Interviewer: The site on ThiS, a sulfur carrier protein from Eubacteriales, mixes exposed hydrophobic side chains with acidic and basic ones. How does a minibinder cover the greasy parts without leaving the charges short of partners?

The target sequence is MINVNGVPQEGCEGLSLSAVLTKLGYAESRIAVELNGQIIPRRKHLEQGVSDGDHLEVVTFVGGG

The starting binder is SDFTKEAVRSIDPKNGIEALRALIQGEGENADFGVYITLKNGRYEALMLFTAKELENEEEALKRFLEAAKKHNIDLEVAKKLFLEIIEKAKQ

The two are predicted to dock like this:
Amino acid sequence: MINVNGVPQEGCEGLSLSAVLTKLGYAESRIAVELNGQIIPRRKHLEQGVSDGDHLEVVTFVGGG
Amino acid sequence: SDFTKEAVRSIDPKNGIEALRALIQGEGENADFGVYITLKNGRYEALMLFTAKELENEEEALKRFLEAAKKHNIDLEVAKKLFLEIIEKAKQ
């Protein structure tokens, strides 16, 4: 189990960060991602794995328009 | 090339805000300049996103940024310094 934005999420362990973000609905969003307090830039989302006990913060930027 | 630059600034902790962070992602016209806050409760919150095009009008972008910072009770001099750092890094 991992924690995403303070919410427990199952079924994410062993997936890439990119796959987790897609599963949670962030695939088309402009976001900033921190994993265990570390910024993970977009170009590394495909290679970054997610493990049991990880804490993910996903910041979604919406048009303030 | 994609790059990540972080600017972390101390801000007034009275409102539960720990840091102000900026992230630049992407290249050229597709670059995004995201600014977000970290909260002492362990949560993160978006403050503002600029495209490279939006930053071409620096005065308007600064105005919008300072309005957002004020809504979050962020010290405006700290916010202005972060904005100027973002602009400087965007020129590199």
């Amino acid at each position: 189990m991992i924690n995403v934005n303070g919410v427990p999420q199952e079924g994410c362990e062993g997936l890439s960060l990119s796959a987790v973000l897609t599963k949670l609905g962030y695939a088309e969003s402009r976001i900033a991602v921190e994993l265990n307090g570390q910024i993970i830039p977009r170009r590394k989302h495909l290679e970054q794995g997610v493990s049991d006990g990880d804490h993910l913060e996903v910041v979604t930027f919406v048009g303030g328009g | 090339s994609d790059f990540t630059k972080e600017a972390v600034r101390s801000i007034d902790p009275k409102n539960g805000i720990e840091a102000l962070r900026a992230l630049i992602q992407g290249e050229g016209e597709n670059a995004d300049f995201g600014v977000y806050i970290t909260l002492k409760n362990g949560r993160y919150e978006a403050l503002m996103l600029f495209t490279a095009k939006e930053l071409e009008n620096e005065e308007e972008a600064l105005k919008r940024f300072l309005e957002a910072a004020k809504k979050h009770n962020i010290d405006l001099e700290v916010a202005k310094k972060l904005f100027l750092e973002i602009i400087e890094k965007a020129k590199q």

Designer: We can judge that through replacements in the binder, comparing each step with the current lead, the best design up to that point. All the structures and binding outcomes are computed predictions, and none has been measured.

Interviewer: Binder Asp32 lies against target Arg30 and forms a salt bridge with it. What's the verdict on Asp32→Glu?

Designer: Favourable: predicted binding improves, and Glu32 is carried forward. It still rests on target Arg30, but now hydrogen bonds to that residue's backbone and pairs with target Arg42. The extra methylene probably gives the carboxylate the reach for this arrangement.

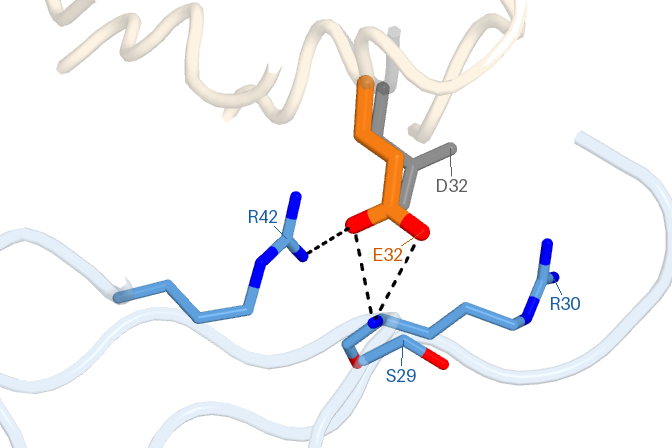
Asp32→Glu, with the old side chain gray, the new one orange, and target Ser29, Arg30 and Arg42 blue. The close-ups each come from a single predicted structure, whose polar contacts are dashed; the text follows the consensus of the predictions, so the two can differ.

Interviewer: Binder Glu27, in a loop, has no lasting target contact, while Met48 rests on target Gly65. Does Glu27→Ser/Met48→Ala make the modelled binder stick better?

Designer: No, predicted binding is far worse, and the pair is dropped. No reliable bound arrangement emerges. Losing the methionine's packing may be responsible, but the two replacements can't be separated.

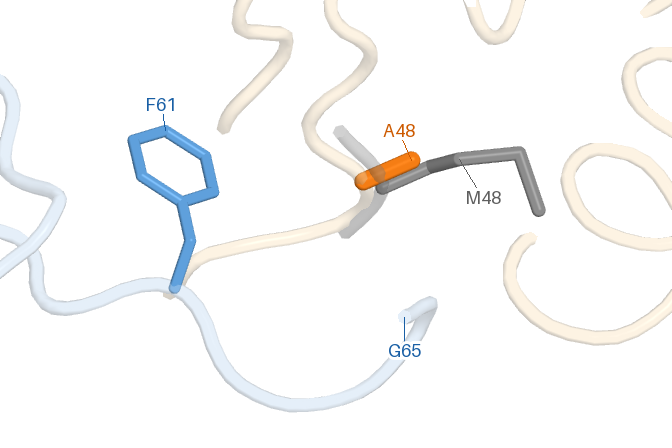
Met48→Ala, with target Phe61 and Gly65.

Interviewer: Binder Gln25 hydrogen bonds to the backbone of target Ile31 and Arg42. Binder Tyr44 bonds to target Glu34 and lies over Glu57 and Val59. Would Gln25→Asp/Tyr44→Thr be an upgrade?

Designer: Yes, a predicted upgrade, and both enter the current lead. Asp25 keeps the backbone bond to target Arg42, while Thr44 gives up target Glu34 and adds a side-chain hydrogen bond to Glu57. Elsewhere, binder Asp2 pairs with target Arg43, and binder Arg21 bonds to the backbone of target Gly37. Neither replacement can take the credit alone.

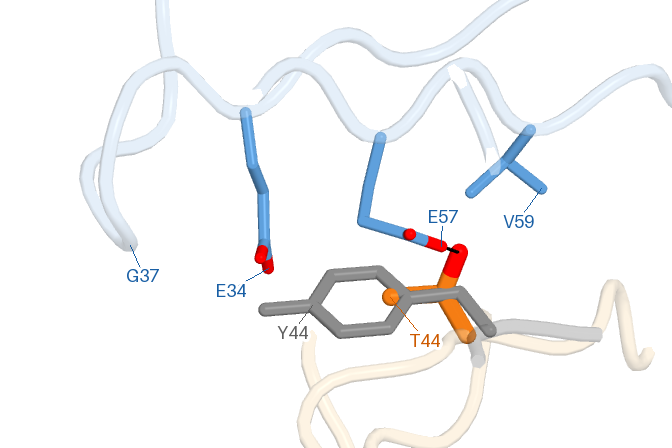
Tyr44→Thr, with target Glu34, Gly37, Glu57 and Val59.

Interviewer: Val35, on the binder's third strand, only grazes target Phe61. What's the verdict on Val35→Leu?

Designer: Strongly unfavourable, with much weaker predicted binding, so valine stays. Leucine is just as marginal against target Phe61, and the small contact changes elsewhere don't explain the drop. Perhaps the strand prefers a beta-branched residue.

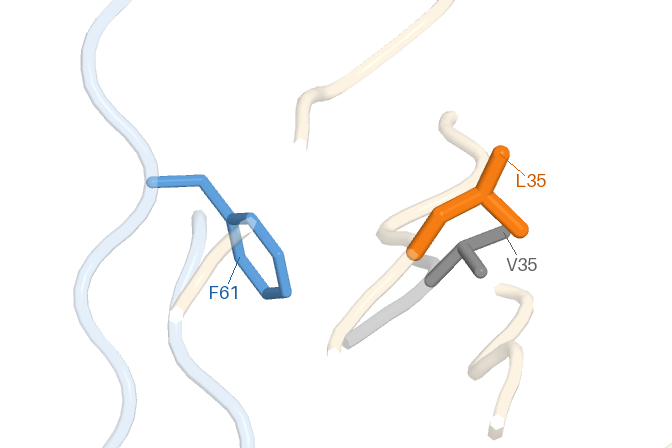
Val35→Leu, with target Phe61.

Interviewer: Asp25, on the binder's second strand, sits against target Arg42 and bonds to its backbone. Is Asp25→Tyr expected to tighten binding?

Designer: No, computed binding is worse, and Asp25 remains. The tyrosine lies against target Arg30, Ile31 and Phe61 and bonds to the Ile31 backbone, but leaves Arg42. Binder Glu32 also loses its bond to the target Arg30 backbone. The added packing apparently doesn't repay the polar contacts it displaces.

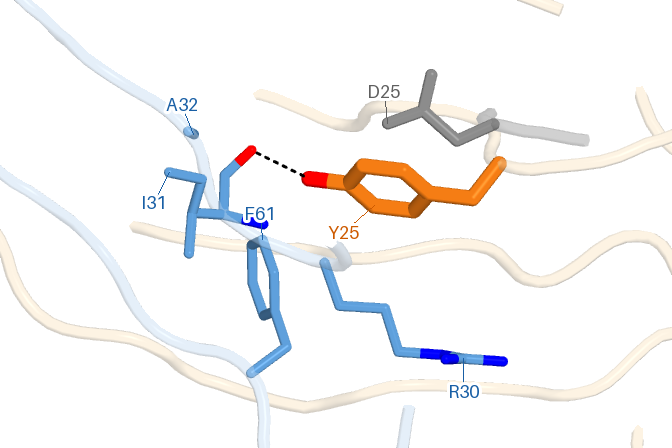
Asp25→Tyr, with the old binder laid onto the new pose beside target Arg30, Ile31, Ala32 and Phe61.

Interviewer: Suppose that same aspartate, bonded to target Arg42, undergoes Asp25→Pro. Would that be an upgrade?

Designer: No, a large predicted downgrade, and it is set aside. There is no trustworthy pose to inspect. Proline lacks a backbone NH and restricts backbone angles, so it plausibly disrupts the strand.

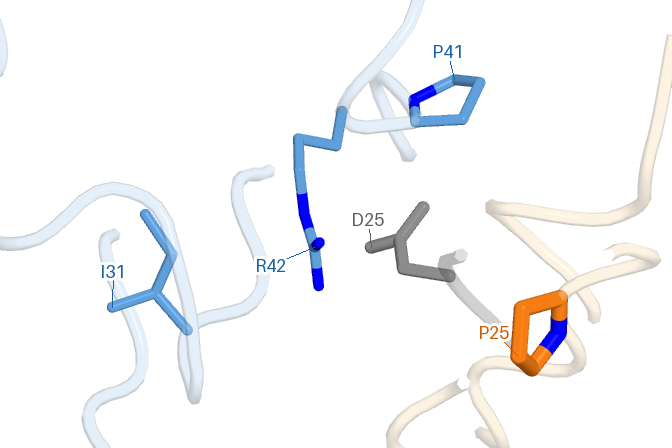
Asp25→Pro, laid onto the earlier design's pose beside target Ile31, Pro41 and Arg42.

Interviewer: Glu45, on the binder's fourth strand, just brushes target Val59. How does Glu45→Leu fare?

Designer: Very unfavourably: expected binding is far weaker, so Glu45 is kept. The variant has no convincing docked position, which so slight an original contact doesn't explain. The glutamate may matter to the binder's own structure.

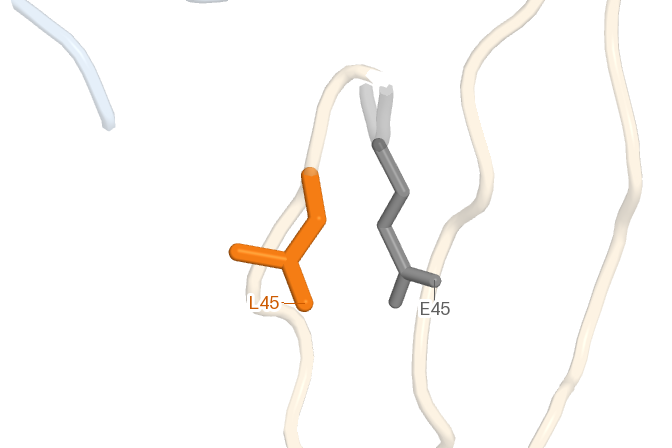
Glu45→Leu, with no target residue near enough to draw.

Interviewer: Thr38, on the binder's third strand, hardly reaches target Glu34. Does Thr38→Arg give a better predicted hold?

Designer: Yes, modelled binding improves, and Arg38 joins the current lead. It forms a salt bridge with target Glu34, which binder Arg21 and Tyr36 already engage. The long, positive side chain likely spans a gap that threonine cannot.

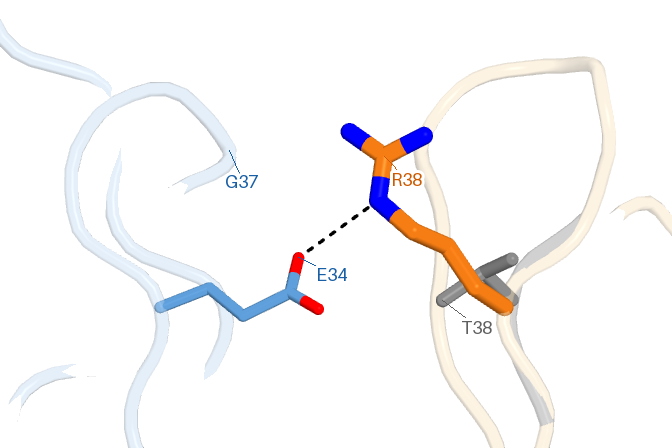
Thr38→Arg, with target Glu34 and Gly37.

Interviewer: Binder Val35 skims target Phe61, and Leu49, on the fourth strand, nestles against target Arg30 and Phe61. Would Val35→Ile/Leu49→Tyr be an upgrade?

Designer: No, a computed downgrade, and neither is retained. Ile35 remains peripheral. Tyr49 keeps the packing and hydrogen bonds to target Arg30, but binder Glu32 loses its grip on that arginine. Tyrosine may compete with Glu32, though the isoleucine could also contribute.

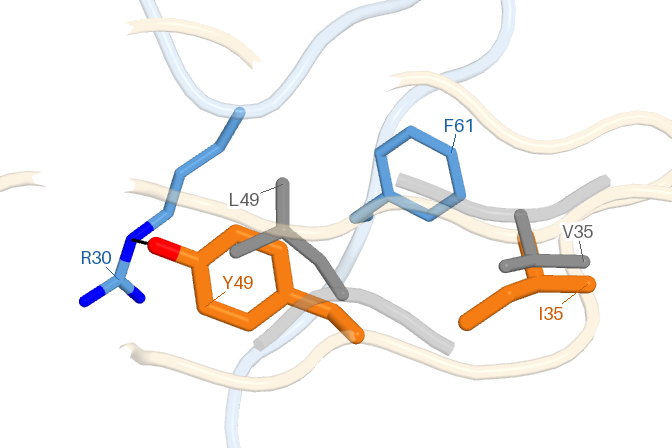
Val35→Ile/Leu49→Tyr, with target Arg30 and Phe61.

Interviewer: Ala46, also on the binder's fourth strand, sits against target Phe61. What's the verdict on Ala46→Gly?

Designer: Unfavourable, with far weaker predicted binding, so alanine stays. Glycine only skims target Val59, Thr60 and Phe61, the binder shifts, and its Asp2 and Arg21 lose their salt bridges. The methyl group probably helps seat the binder, and glycine may also loosen the strand.

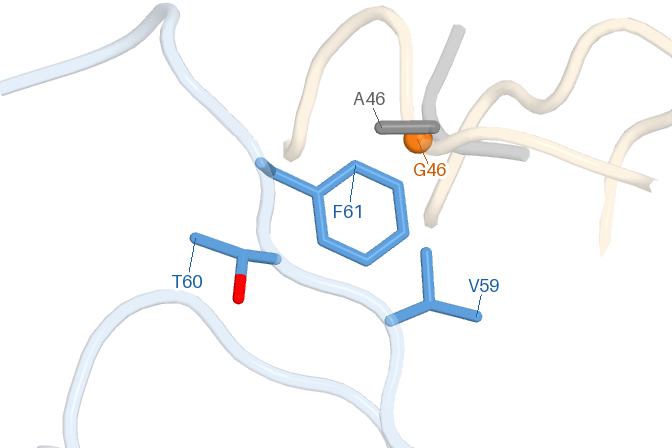
Ala46→Gly, with target Val59, Thr60 and Phe61.

Interviewer: Binder Arg21 pairs with target Glu34 and contacts Gly37 and Ile39. Binder Tyr36 hydrogen bonds to that same glutamate and covers target Ala32, Ile39, Val59 and Phe61. Does Arg21→Leu/Tyr36→Trp improve modelled binding?

Designer: No, it is predicted to be far worse, and both are discarded. Trp36 preserves the packing without the hydrogen bond, Leu21 scarcely meets target Ile39, and the pose moves. Depriving target Glu34 of polar partners is a likely cause, though each replacement's share is unknown.

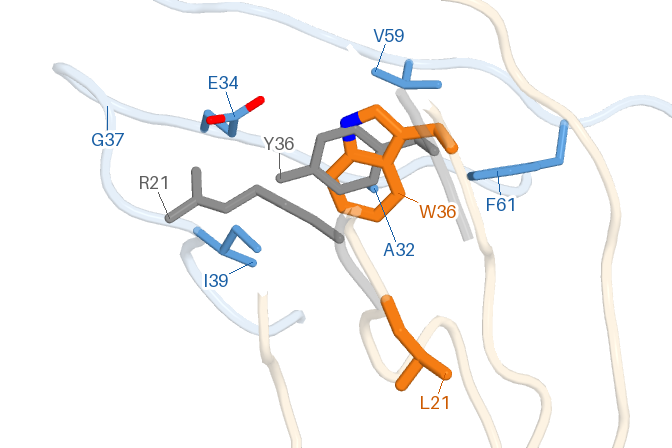
Arg21→Leu/Tyr36→Trp, with target Ala32, Glu34, Gly37, Ile39, Val59 and Phe61.

Interviewer: Binder Leu49 touches target Arg30 and Phe61. Suppose someone swaps in Leu49→Val. Is that an upgrade?

Designer: No, a predicted downgrade, so leucine remains. Valine keeps target Phe61 but seems too short to reach Arg30. Binder Asp25 and Glu32 also trade bonds to the target backbone for salt bridges.

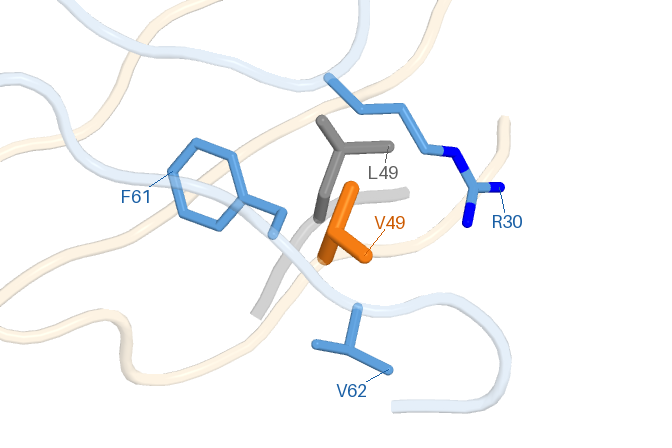
Leu49→Val, with target Arg30, Phe61 and Val62.

Interviewer: Back at binder Ala46, against target Phe61, what's the verdict on Ala46→Tyr?

Designer: Unfavourable: computed binding weakens, and the current lead stands. Tyrosine contacts target Phe61 and Val62 and bonds to the Val62 backbone, yet binder Asp25 and Glu32 lose bonds to the target backbone. Accommodating the ring may compromise the fit elsewhere.

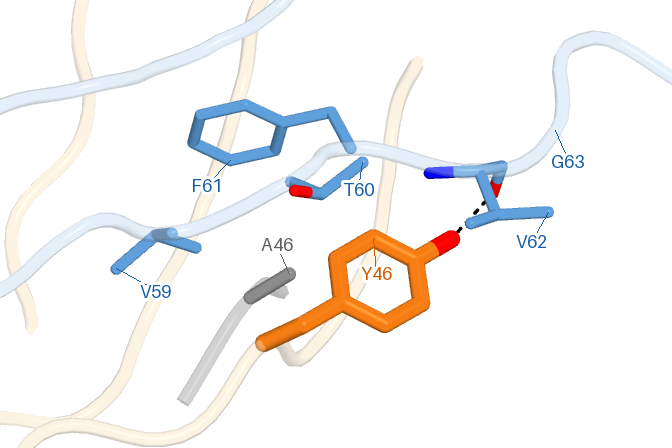
Ala46→Tyr, with target Val59 through Gly63.

Interviewer: Binder Asp2, in a loop, touches target Pro41 and pairs with target Arg43. The binder's own Arg43 pairs with target Glu57 and bonds to the backbone of target Asn5. Is Asp2→Ser/Arg43→His expected to stick better?

Designer: No, predicted binding is worse, and neither is kept. Both new side chains make only glancing contact, and the salt bridges disappear. Lost charge pairing is the likely cost, but I can't say which position matters more.

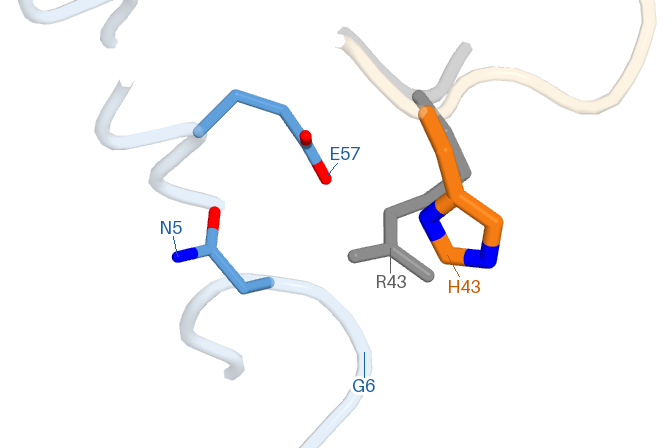
Binder Arg43→His, with target Asn5, Gly6 and Glu57.

Interviewer: Glu54, in the binder's first helix, has faint contact with target Gly64. Would Glu54→Thr be an upgrade?

Designer: No, a modelled downgrade, so Glu54 stays. Threonine has no persistent target contact, and binder Asp25 loses contacts with target Arg42. The effect may be indirect, since the local contacts offer little explanation.

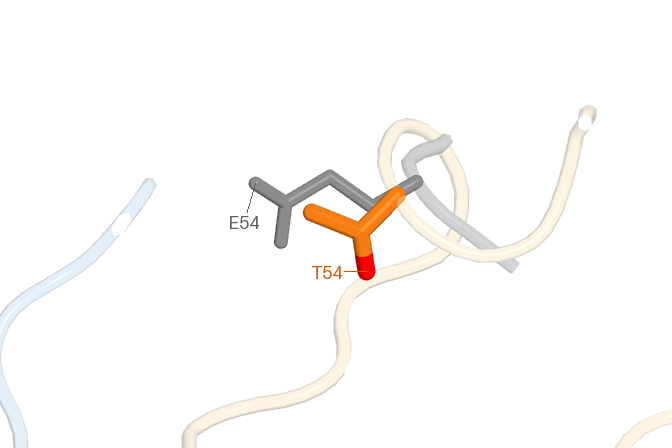
Glu54→Thr, with the old binder laid onto the new pose and no target residue near enough to draw.

Interviewer: Arg21, on the binder's second strand, engages target Glu34, Gly37 and Ile39. What's the verdict on Arg21→Phe?

Designer: Strongly unfavourable, with far weaker predicted binding, and arginine is retained. Phenylalanine merely brushes target Ile39. The binder shifts, and its Glu6 takes over from Asp2 in pairing with target Arg43. This suggests that the arginine's polar bonds, which a hydrocarbon ring can't supply, hold the binder in register.

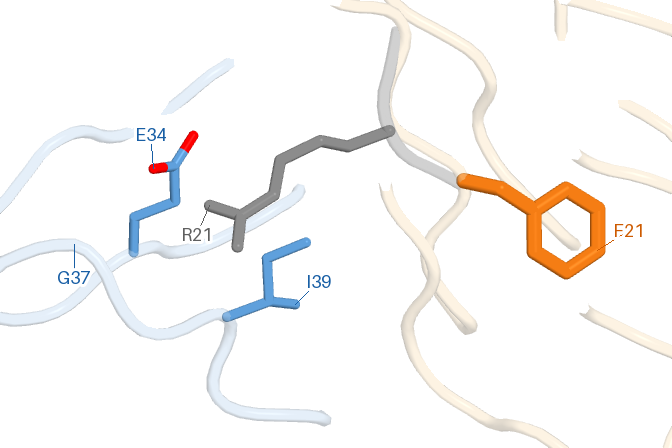
Arg21→Phe, with target Glu34, Gly37 and Ile39.

Interviewer: With binder Leu49 resting on target Arg30 and Phe61, does Leu49→Met strengthen the predicted hold?

Designer: No, computed binding stays roughly where it was, and the current lead keeps leucine. Methionine touches the same residues and adds a backbone-to-backbone hydrogen bond with target Gly65. Both side chains seem to supply enough nonpolar reach.

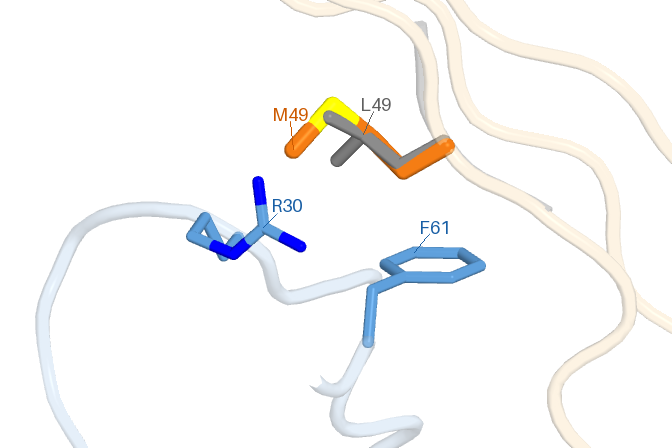
Leu49→Met, with target Arg30 and Phe61.

Interviewer: Binder Arg21 bonds to target Glu34 and Gly37, while its neighbour Ala22 grazes target Ile39. Would Arg21→Leu/Ala22→Thr be an upgrade?

Designer: No, a large predicted downgrade, and the pair is dropped. Thr22 meets target Ala32, but Leu21 loses the polar bonds and the pose shifts. The resemblance to the other Arg21 variants points to the missing arginine, although threonine's effect isn't isolated.

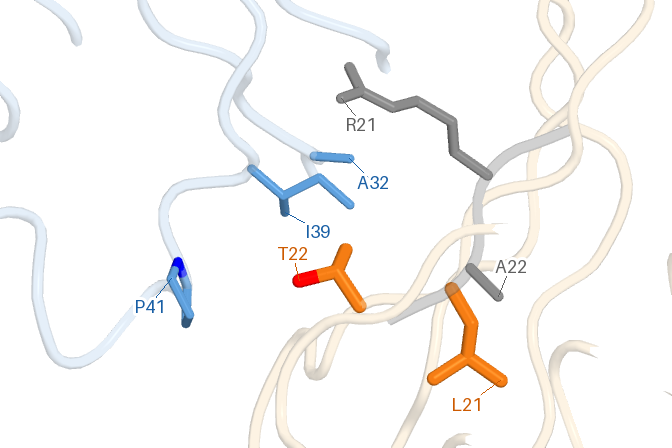
Arg21→Leu/Ala22→Thr, with the old binder laid onto the new pose beside target Ala32, Ile39 and Pro41.

Interviewer: Which design ranks highest overall?

Designer: The one carrying Gln25→Asp/Asp32→Glu/Thr38→Arg/Tyr44→Thr. It is predicted to bind far better than the start, and its interface is modelled with confidence.

Its sequence is SDFTKEAVRSIDPKNGIEALRALIDGEGENAEFGVYIRLKNGRTEALMLFTAKELENEEEALKRFLEAAKKHNIDLEVAKKLFLEIIEKAKQ

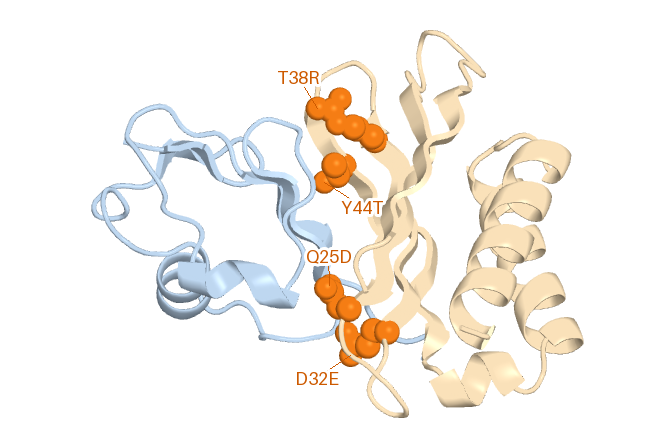
The whole final complex, with the target pale blue, the binder pale orange and side chains that differ from the start as orange spheres.

Interviewer: So what does this target want from a binder?

Designer: The predictions favour polar partners around target Glu34: arginines at binder positions 21 and 38, and Tyr36, whose ring also covers the hydrophobic patch. Against target Phe61, they favour a small alanine at binder position 46 and leucine or methionine at 49.

They also favour acidic residues facing the target's arginines, with binder Glu32 reaching target Arg30 and Arg42, binder Asp25 on the target Arg42 backbone, and binder Asp2 by target Arg43. Target Glu57 is met by binder Arg43 and Thr44. The support for binder positions 2, 43 and 44 comes only from paired replacements.

In the binder, the predictions argue against hydrophobic residues at 21, proline or tyrosine at 25, glycine or tyrosine at 46, and valine at 49. They also counsel care with Val35, Glu45 and Glu54, which have little target contact yet fare worse when replaced, and with changing Glu27 and Met48 together. Extra length is favoured where it brings a charge to its partner, while extra aromatic bulk tends to cost polar contacts already in place.